# Mutating a nanobody against a lactococcin 972 family bacteriocin

The target is a lactococcin 972 family bacteriocin from Lachnospiraceae: MTKGINKRLKKSISLAVTSIMVTLSISTTAFASPVFYTSEEGIGIEVNNSVGDVQTRAVIEGDKVSVLGGTLWATWNNGVTFRANYDHSYKVHRCSATNDHETRMRSEWASPGVRAISPWLSQTLSNNKVWASTEE

The starting nanobody, numbered sequentially like the target: QVQLQESGGGLVQAGGSLRLSCAASGSLSDLYHIGWYRQAPGKQRELVAVINGEYIEEADSVKGRFTISRDNAKNTVYLQMDSLRPEDTAVYYCNAFKHVGNPDPYWGQGTQVTVSS

Predicted starting complex, target first:
Amino acid sequence: MTKGINKRLKKSISLAVTSIMVTLSISTTAFASPVFYTSEEGIGIEVNNSVGDVQTRAVIEGDKVSVLGGTLWATWNNGVTFRANYDHSYKVHRCSATNDHETRMRSEWASPGVRAISPWLSQTLSNNKVWASTEE
Amino acid sequence: QVQLQESGGGLVQAGGSLRLSCAASGSLSDLYHIGWYRQAPGKQRELVAVINGEYIEEADSVKGRFTISRDNAKNTVYLQMDSLRPEDTAVYYCNAFKHVGNPDPYWGQGTQVTVSS
């Protein structure tokens, strides 16, 4: 893996410093916490496509994660496109989906209790992420 | 609505080459996402190579061996597969849709590639 990631990259990201916080639960039952990312889209997670056969044409909901006091998850369509969903019971909020080509699909701001849903975004080979943001 | 049909699969010895074609019944020039996916028995479908707008990527497992391309005049997308290995054995599907955010992608029927030792 020596030649790793050689393109893009440099993006010196915004000033929001990316803090990767890995919580290790020491015990026999593995409950892995997701790795959280930060960007101008808020707090996010990487999402994986794990749908089965292509002919199922399934719309599959991914795992739900607590973020910023709300609940964030992805929906996958046919294993080809995905979108973000974010629920928050007491803050104005929104969500976004991004991929490795820096394409961004952002929901409108949603009122408390109304689900924010981003437009669909095609997957890339890596760095498919969903993000949550709240207004204070 | 675009219909897609794959061809070019078959049985080949390890180290050999195949070129898969995906013929479209509509214009490819308006399509944003064009991807080749594969599914081996008992495994999940995986993205192998993609054209998203002007960006072209091939999965690390096939980089340097597989090349995706398109010929808009012939309404055809290709996957050139060189240095084939037994682990490349799978049904290969092409997929396309017109722009980011279209929830109804077009799929072909698939073409079998079998690489023997």
């Amino acid at each position: 893996m020596t030649k790793g990631i050689n393109k893009r990259l440099k993006k010196s990201i915004s000033l929001a410093v990316t803090s990767i916080m890995v919580t290790l639960s020491i015990s026999t039952t593995a409950f892995a916490s997701p790795v959280f990312y930060t960007s101008e889209e808020g707090i996010g997670i990487e999402v994986n496509n794990s749908v089965g056969d292509v002919q199922t044409r399934a719309v599959i909901e991914g795992d739900k994660v607590s973020v910023l006091g709300g609940t964030l998850w992805a929906t996958w369509n046919n294993g080809v496109t995905f979108r973000a969903n974010y629920d928050h019971s007491y803050k104005v909020h929104r969500c976004s989906a991004t991929n490795d080509h820096e394409t961004r699909m952002r929901s409108e701001w949603a009122s408390p209790g109304v689900r924010a849903i981003s437009p669909w975004l095609s997957q890339t080979l890596s760095n498919n992420k969903v993000w949550a943001s709240t207004e204070e | 609505q675009v219909q897609l049909q794959e061809s070019g699969g078959g049985l080949v010895q390890a180290g050999g080459s195949l070129r898969l074609s995906c013929a479209a019944s509509g214009s490819l020039s308006d399509l944003y996402h064009i991807g080749w996916y594969r599914q081996a028995p008992g495994k999940q479908r995986e993205l192998v190579a993609v054209i998203n707008g002007e960006y072209i990527e091939e999965a690390d497992s096939v980089k340097g061996r597989f090349t995706i391309s398109r010929d808009n005049a012939k309404n055809t997308v290709y996957l050139q597969m060189d240095s084939l290995r037994p682990e490349d054995t799978a049904v290969y599907y092409c997929n396309a849709f017109k722009h980011v955010g279209n929830p109804d992608p077009y799929w072909g029927q698939g073409t079998q590639v079998t690489v023997s030792s």

Every structure and binding outcome here is a prediction from a computed model, not a measurement.

## Glu57Asp

For Glu57Asp, the predicted outcome is a gain of affinity. This CDR2 side chain shortens, leaving target His101 but still packing against target Leu125, which binder Val50 now also touches. Its negative charge remains near the target's Asp100, so the contacts offer no clear explanation. This variant becomes the parent, the best design so far and the base for further mutations.

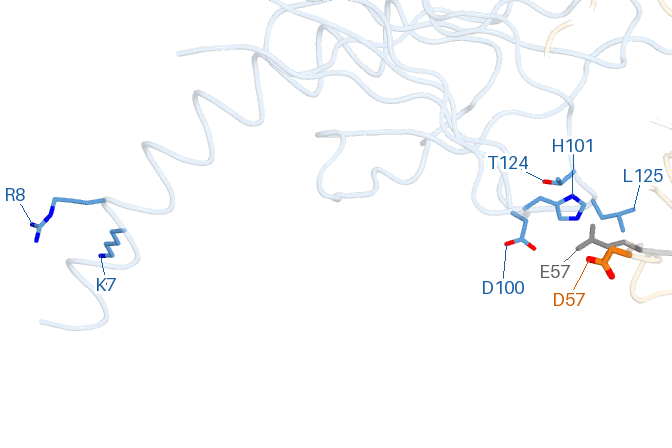
Glu57Asp near target Asp100, His101 and Leu125, with the old side chain gray, the new one orange and target residues blue. These views use one predicted model apiece and draw its polar contacts as dashes; a bond that most other predictions lack is treated as absent in the text.

## Pro103Asn

Predicted binding with Pro103Asn holds about steady. In CDR3, proline's backbone hydrogen bond to target Asn77 gives way to asparagine's bonds with target Asn77 and Thr81, plus packing on Asn77 and Trp120. Losing proline's rigidity may offset the added contacts. The parent stays.

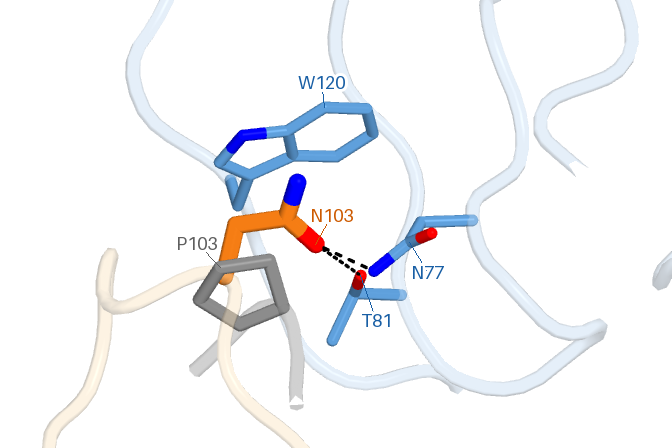
Pro103Asn with target Asn77, Thr81 and Trp120.

## Tyr55Ser

What happens to predicted binding with Tyr55Ser is that it goes down. The CDR2 tyrosine rests against target His101, while the serine variant has no reliably modeled binding position. Serine is probably too small to replace the ring, so tyrosine stays.

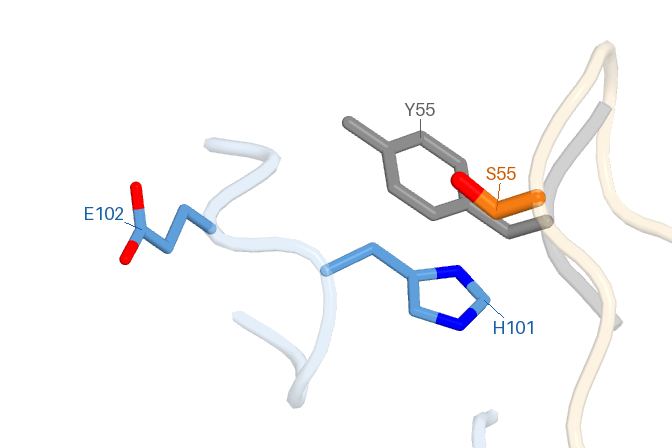
Tyr55Ser beside target His101 and Glu102.

## Asn52Glu

With the parent as the baseline, Asn52Glu raises predicted affinity. Both CDR2 residues pack against target His101, but glutamate trades a hydrogen bond to the target's Gln123 backbone for bonds to His101 and Ser122. Its longer reach and carboxylate seem to suit these hydrogen donors.

Binder Tyr55 and Asp57 also gain hydrogen bonds to His101, and Asp57 no longer sits close to target Asp100, although binder Tyr37 loses its bond to Gln123. Glu52 is carried forward.

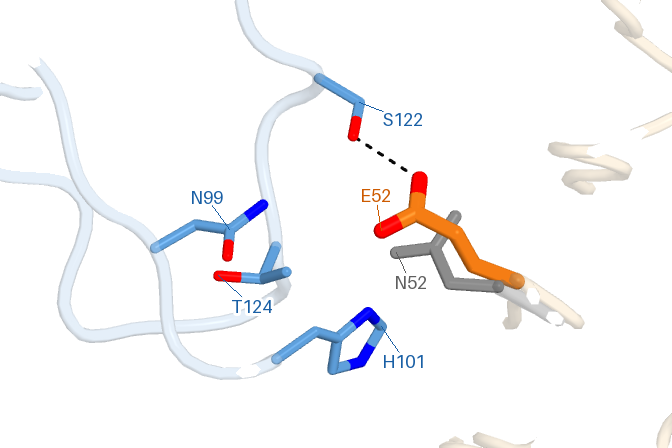
Asn52Glu near target His101 and Ser122, with the old binder overlaid on the new pose.

## Gly101Tyr

For Gly101Tyr, the prediction is a loss of affinity. This CDR3 glycine only grazes target Met105 and Trp120, and tyrosine finds no lasting contact. The loop may depend on glycine's small size or backbone freedom, and the mutation is dropped.

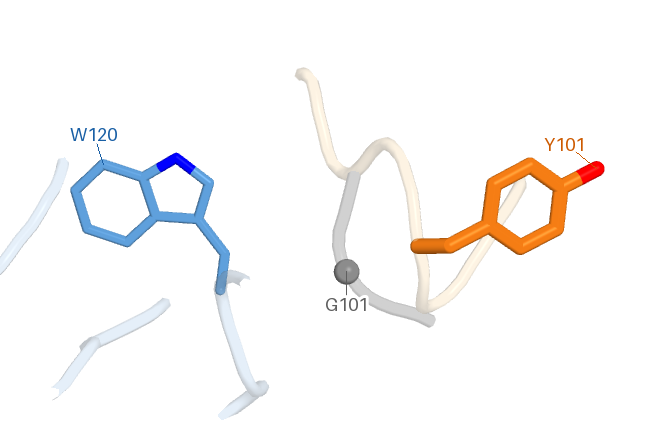
Gly101Tyr near target Trp120.

## Asn95Tyr

Predicted binding with Asn95Tyr worsens. Both side chains at this CDR3 position touch target Val80. Binder Tyr37 gains hydrogen bonds to target Gly79 and Gln123, while binder Trp107 loses target Val54. The bulky ring may disturb the fit, but the contacts leave the cause open. Asn95 stays.

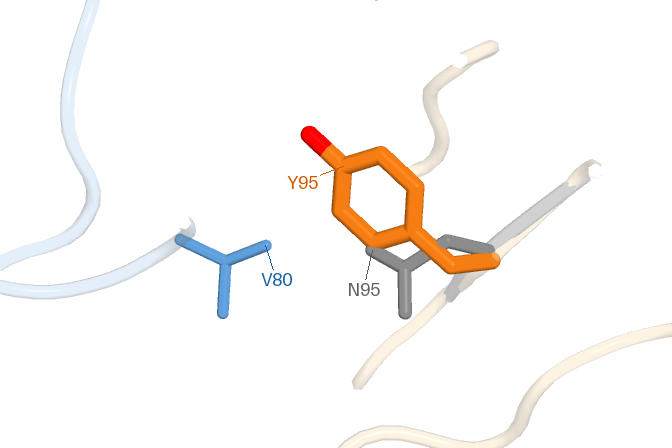
Asn95Tyr at target Val80, with the old binder overlaid on the new pose.

## Tyr55Trp

With Tyr55Trp, predicted binding stays roughly put. Tryptophan keeps the packing against target His101 but lacks tyrosine's hydrogen bond to that residue's backbone. A broad aromatic surface appears to matter more than this bond. The parent is unchanged.

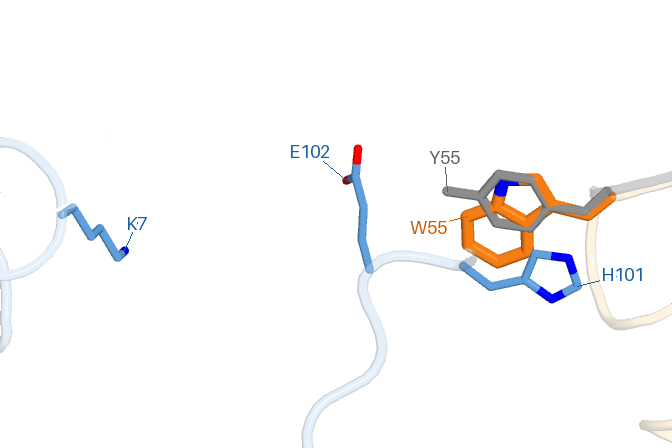
Tyr55Trp with target Lys7, His101 and Glu102.

## Tyr55Thr

Relative to the parent, Tyr55Thr sharply lowers predicted affinity. Tyrosine packs and hydrogen-bonds at target His101, whereas threonine leaves the complex without a trustworthy model. As with serine, a hydroxyl on a short side chain seems a poor substitute for a ring. Tyrosine stays.

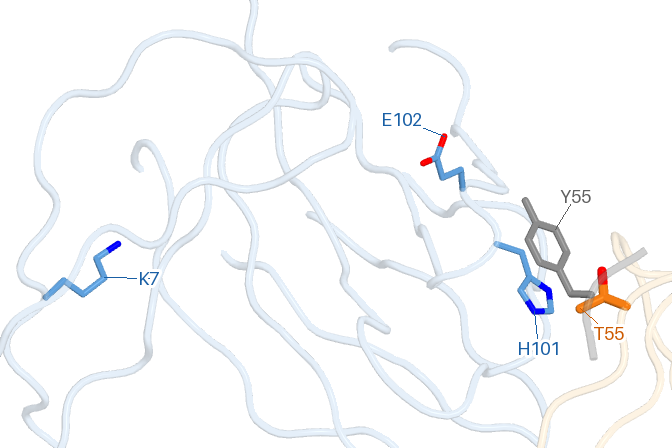
Tyr55Thr near target Lys7, His101 and Glu102.

## Tyr55Asp

The predicted outcome for Tyr55Asp is a large loss of affinity. Again the ring that meets target His101 is gone, and the binder cannot be placed with confidence. Aspartate's charge could be unwelcome near target Glu102, but the neutral replacements suggest that losing the ring is enough. This variant is set aside.

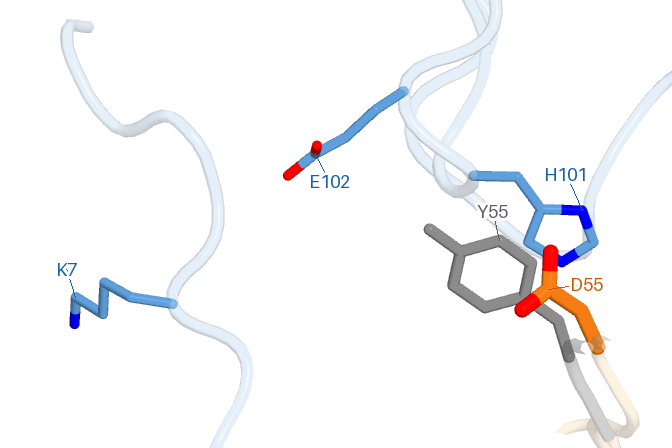
Tyr55Asp alongside target Lys7, His101 and Glu102.

## Asp104Leu

Modeled binding with Asp104Leu weakens. Neither CDR3 residue keeps a steady contact with the target. Binder Trp107 gains hydrogen bonds to target Asn78, while binder Val100 loses target Met105, hinting at an indirect effect through loop shape. Aspartate is kept.

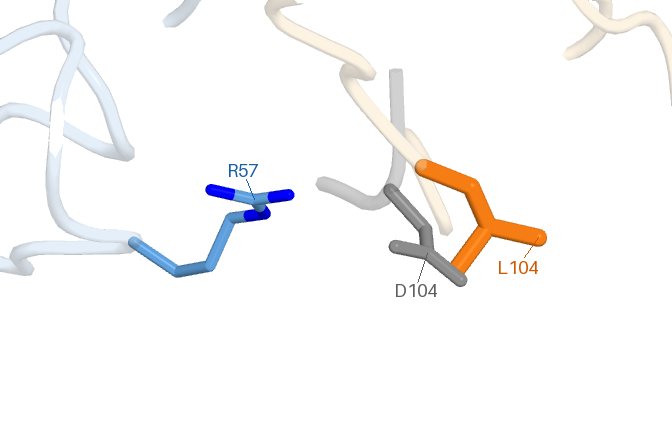
Asp104Leu with target Arg57.

## Ala59Ile/Asn95Tyr/Phe97Met

With Ala59Ile/Asn95Tyr/Phe97Met, predicted binding goes down steeply. In the parent, CDR2's Ala59 brushes target Leu125, Asn95 touches target Val80, and CDR3's Phe97 packs against target Val80, Thr81 and Ser122. The variant yields no dependable arrangement. Asn95Tyr alone costs less, so the other mutations probably contribute, though their effects cannot be separated. None is kept.

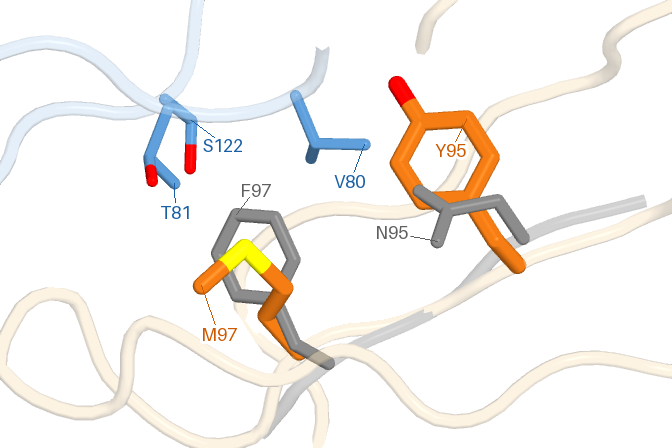
Phe97Met and Asn95Tyr near target Val80, Thr81 and Ser122.

## Val100Asn

Against the parent, Val100Asn raises predicted affinity. The CDR3 valine packs only on target Met105. Asparagine keeps that contact, adds target Leu121, and hydrogen-bonds to both the backbone and side chain of target Ser122. Its amide can donate and accept hydrogen bonds, which likely suits this partly polar spot. This variant is the new parent.

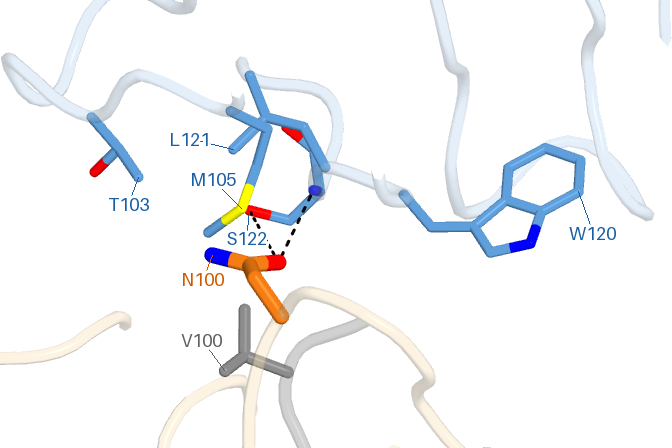
Val100Asn among target Met105, Leu121 and Ser122.

## His99Leu

For His99Leu, the computed outcome is a large loss of affinity. Neither residue at this CDR3 position holds onto the target, but neighboring Asn100 loses its hydrogen bond to the side chain of target Ser122. Histidine may help position the loop, although the contacts hardly explain so large a drop. His99 stays.

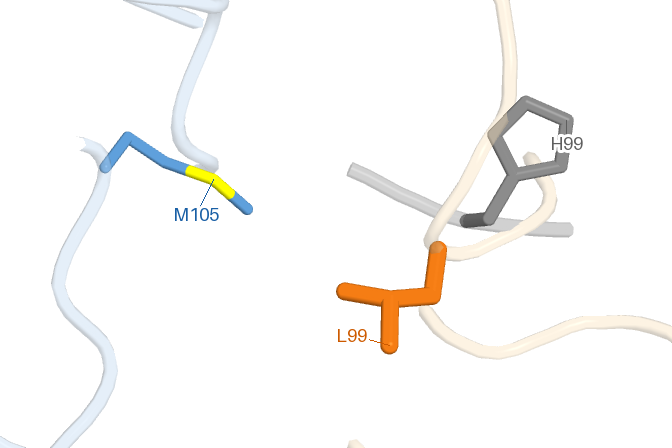
His99Leu near target Met105.

## Glu52Asp/Glu54Thr/Tyr55His

Predicted binding with Glu52Asp/Glu54Thr/Tyr55His worsens greatly. In CDR2, Asp52 still meets target His101 but loses glutamate's bond to target Ser122. His55 packs on His101 as tyrosine does, and position 54 has no stable contact either way.

Elsewhere, binder Asp57 again lies near the like-charged target Asp100, and binder Asn100 loses target Leu121 and the Ser122 backbone. This variant alone cannot show which mutation is responsible, and the parent stands.

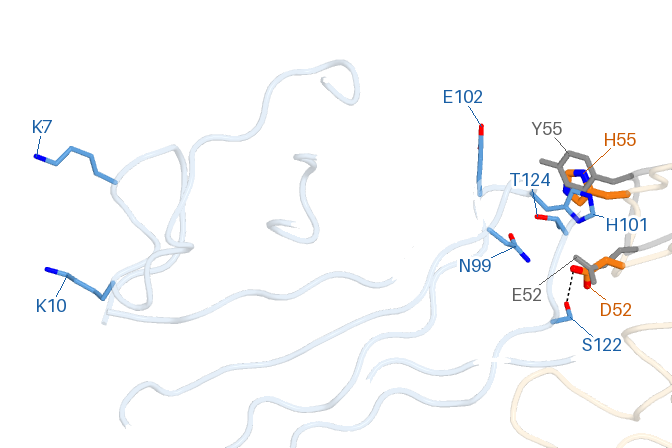
Glu52Asp and Tyr55His with target His101, Glu102 and Ser122.

## Glu52Asp

With Glu52Asp alone, predicted binding goes down sharply. Glutamate links target His101 and Ser122, while the aspartate variant gives no convincing model of the complex. The charge is the same, so reach is the likely difference. This mutation could by itself account for the preceding variant's loss. Glu52 remains.

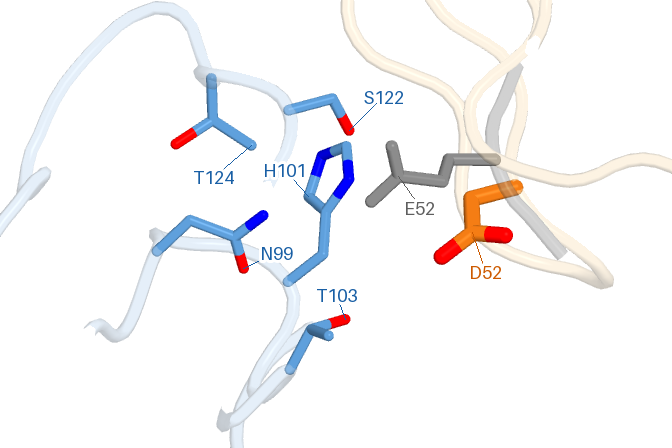
Glu52Asp near target His101 and Ser122.

## Gly101Glu

Compared with the parent, Gly101Glu lowers predicted affinity. In this parent, the glycine makes a backbone-to-backbone hydrogen bond with target Trp120. Glutamate has no persistent contact, and binder Asn100 loses its bond to the side chain of target Ser122. Together with the tyrosine result, this suggests the loop prefers no side chain here. Glycine stays.

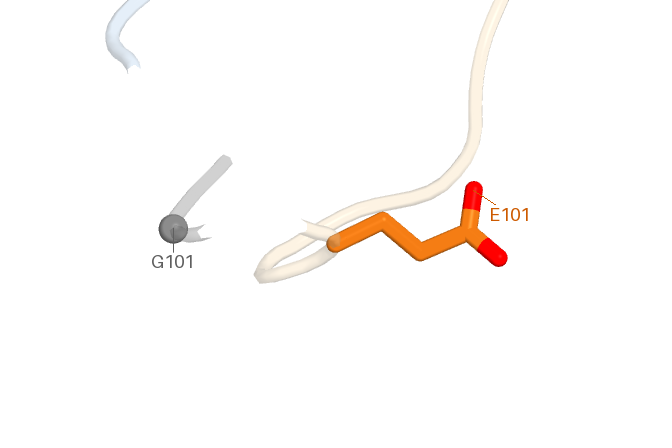
Gly101Glu, with the old binder overlaid on the new pose and no target residue close enough to draw.

## Glu58Phe/Phe97Leu/Pro105Gln

For Glu58Phe/Phe97Leu/Pro105Gln, the predicted outcome is a gain of affinity. CDR2 position 58 only skims target Leu125 before and after, and Leu97 preserves phenylalanine's packing on target Val80, Thr81 and Ser122. In CDR3, Pro105 has no steady contact in the parent, whereas Gln105 touches target Val80 and hydrogen-bonds to target Asn78 and the Asn77 backbone.

Binder Tyr32 also gains packing and a hydrogen bond at target His101, while binder Glu52 loses its packing there and Asp57 its bond. Glutamine's new contacts are a plausible source of the gain, but no mutation is isolated. All three are kept.

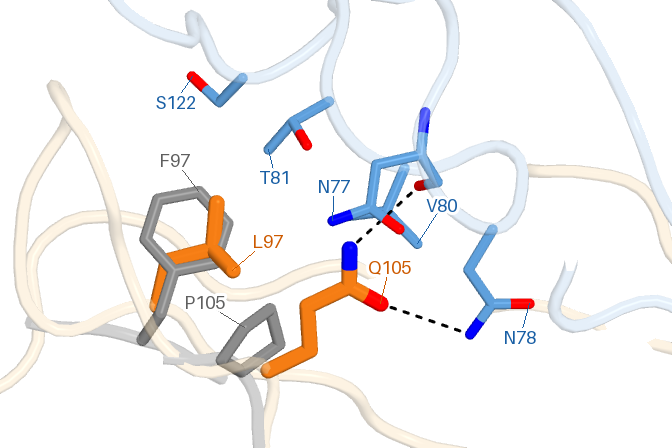
Phe97Leu and Pro105Gln with target Asn77, Asn78, Val80, Thr81 and Ser122.

## Asn52Glu/Glu57Asp/Glu58Phe/Phe97Leu/Val100Asn/Pro105Gln

The best design overall carries these mutations, has a confidently modeled interface, and is predicted to bind far better than the starting nanobody.

Its sequence is: QVQLQESGGGLVQAGGSLRLSCAASGSLSDLYHIGWYRQAPGKQRELVAVIEGEYIDFADSVKGRFTISRDNAKNTVYLQMDSLRPEDTAVYYCNALKHNGNPDQYWGQGTQVTVSS

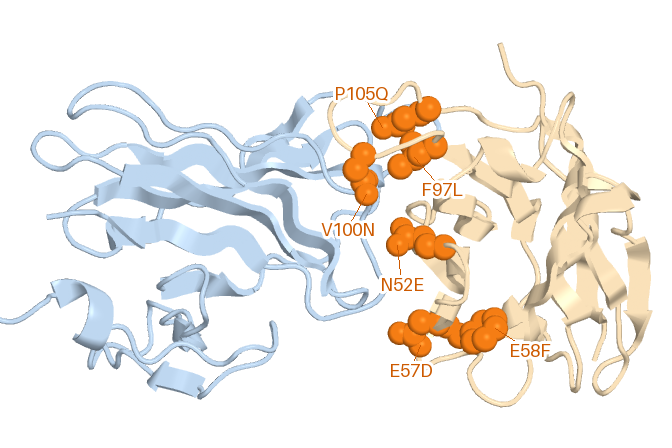
The final complex, with the target pale blue, the binder pale orange and side chains that differ from the start as orange spheres.

## What this target wants from a binder

Around target His101 and Ser122, the predictions favor polar groups with the right reach, supported by aromatic packing. Binder position 52 does best with glutamate, which bonds to both residues, and position 55 with a large ring, tyrosine or tryptophan. Asparagine at binder position 100 meets Ser122 while packing on target Met105 and Leu121. At position 57, aspartate is preferred to glutamate, though it still ends up near target Asp100.

Target Val80, on a strand, is covered by binder Tyr37, Asn95, Leu97, Gln105 and Trp107, while the loop residue Leu125 meets binder Leu47, Val50 and Asp57. Binder Arg45 and Gln105 supply hydrogen bonds to target Asn78. Leu97 and Gln105 are supported only as a set with Phe58.

The predictions argue against aspartate at binder position 52, small side chains at 55, tyrosine at 95, and tyrosine or glutamate in place of Gly101. They also favor keeping binder His99 and Asp104 over leucine: even CDR3 residues with no steady target contact may shape the loop that does the binding.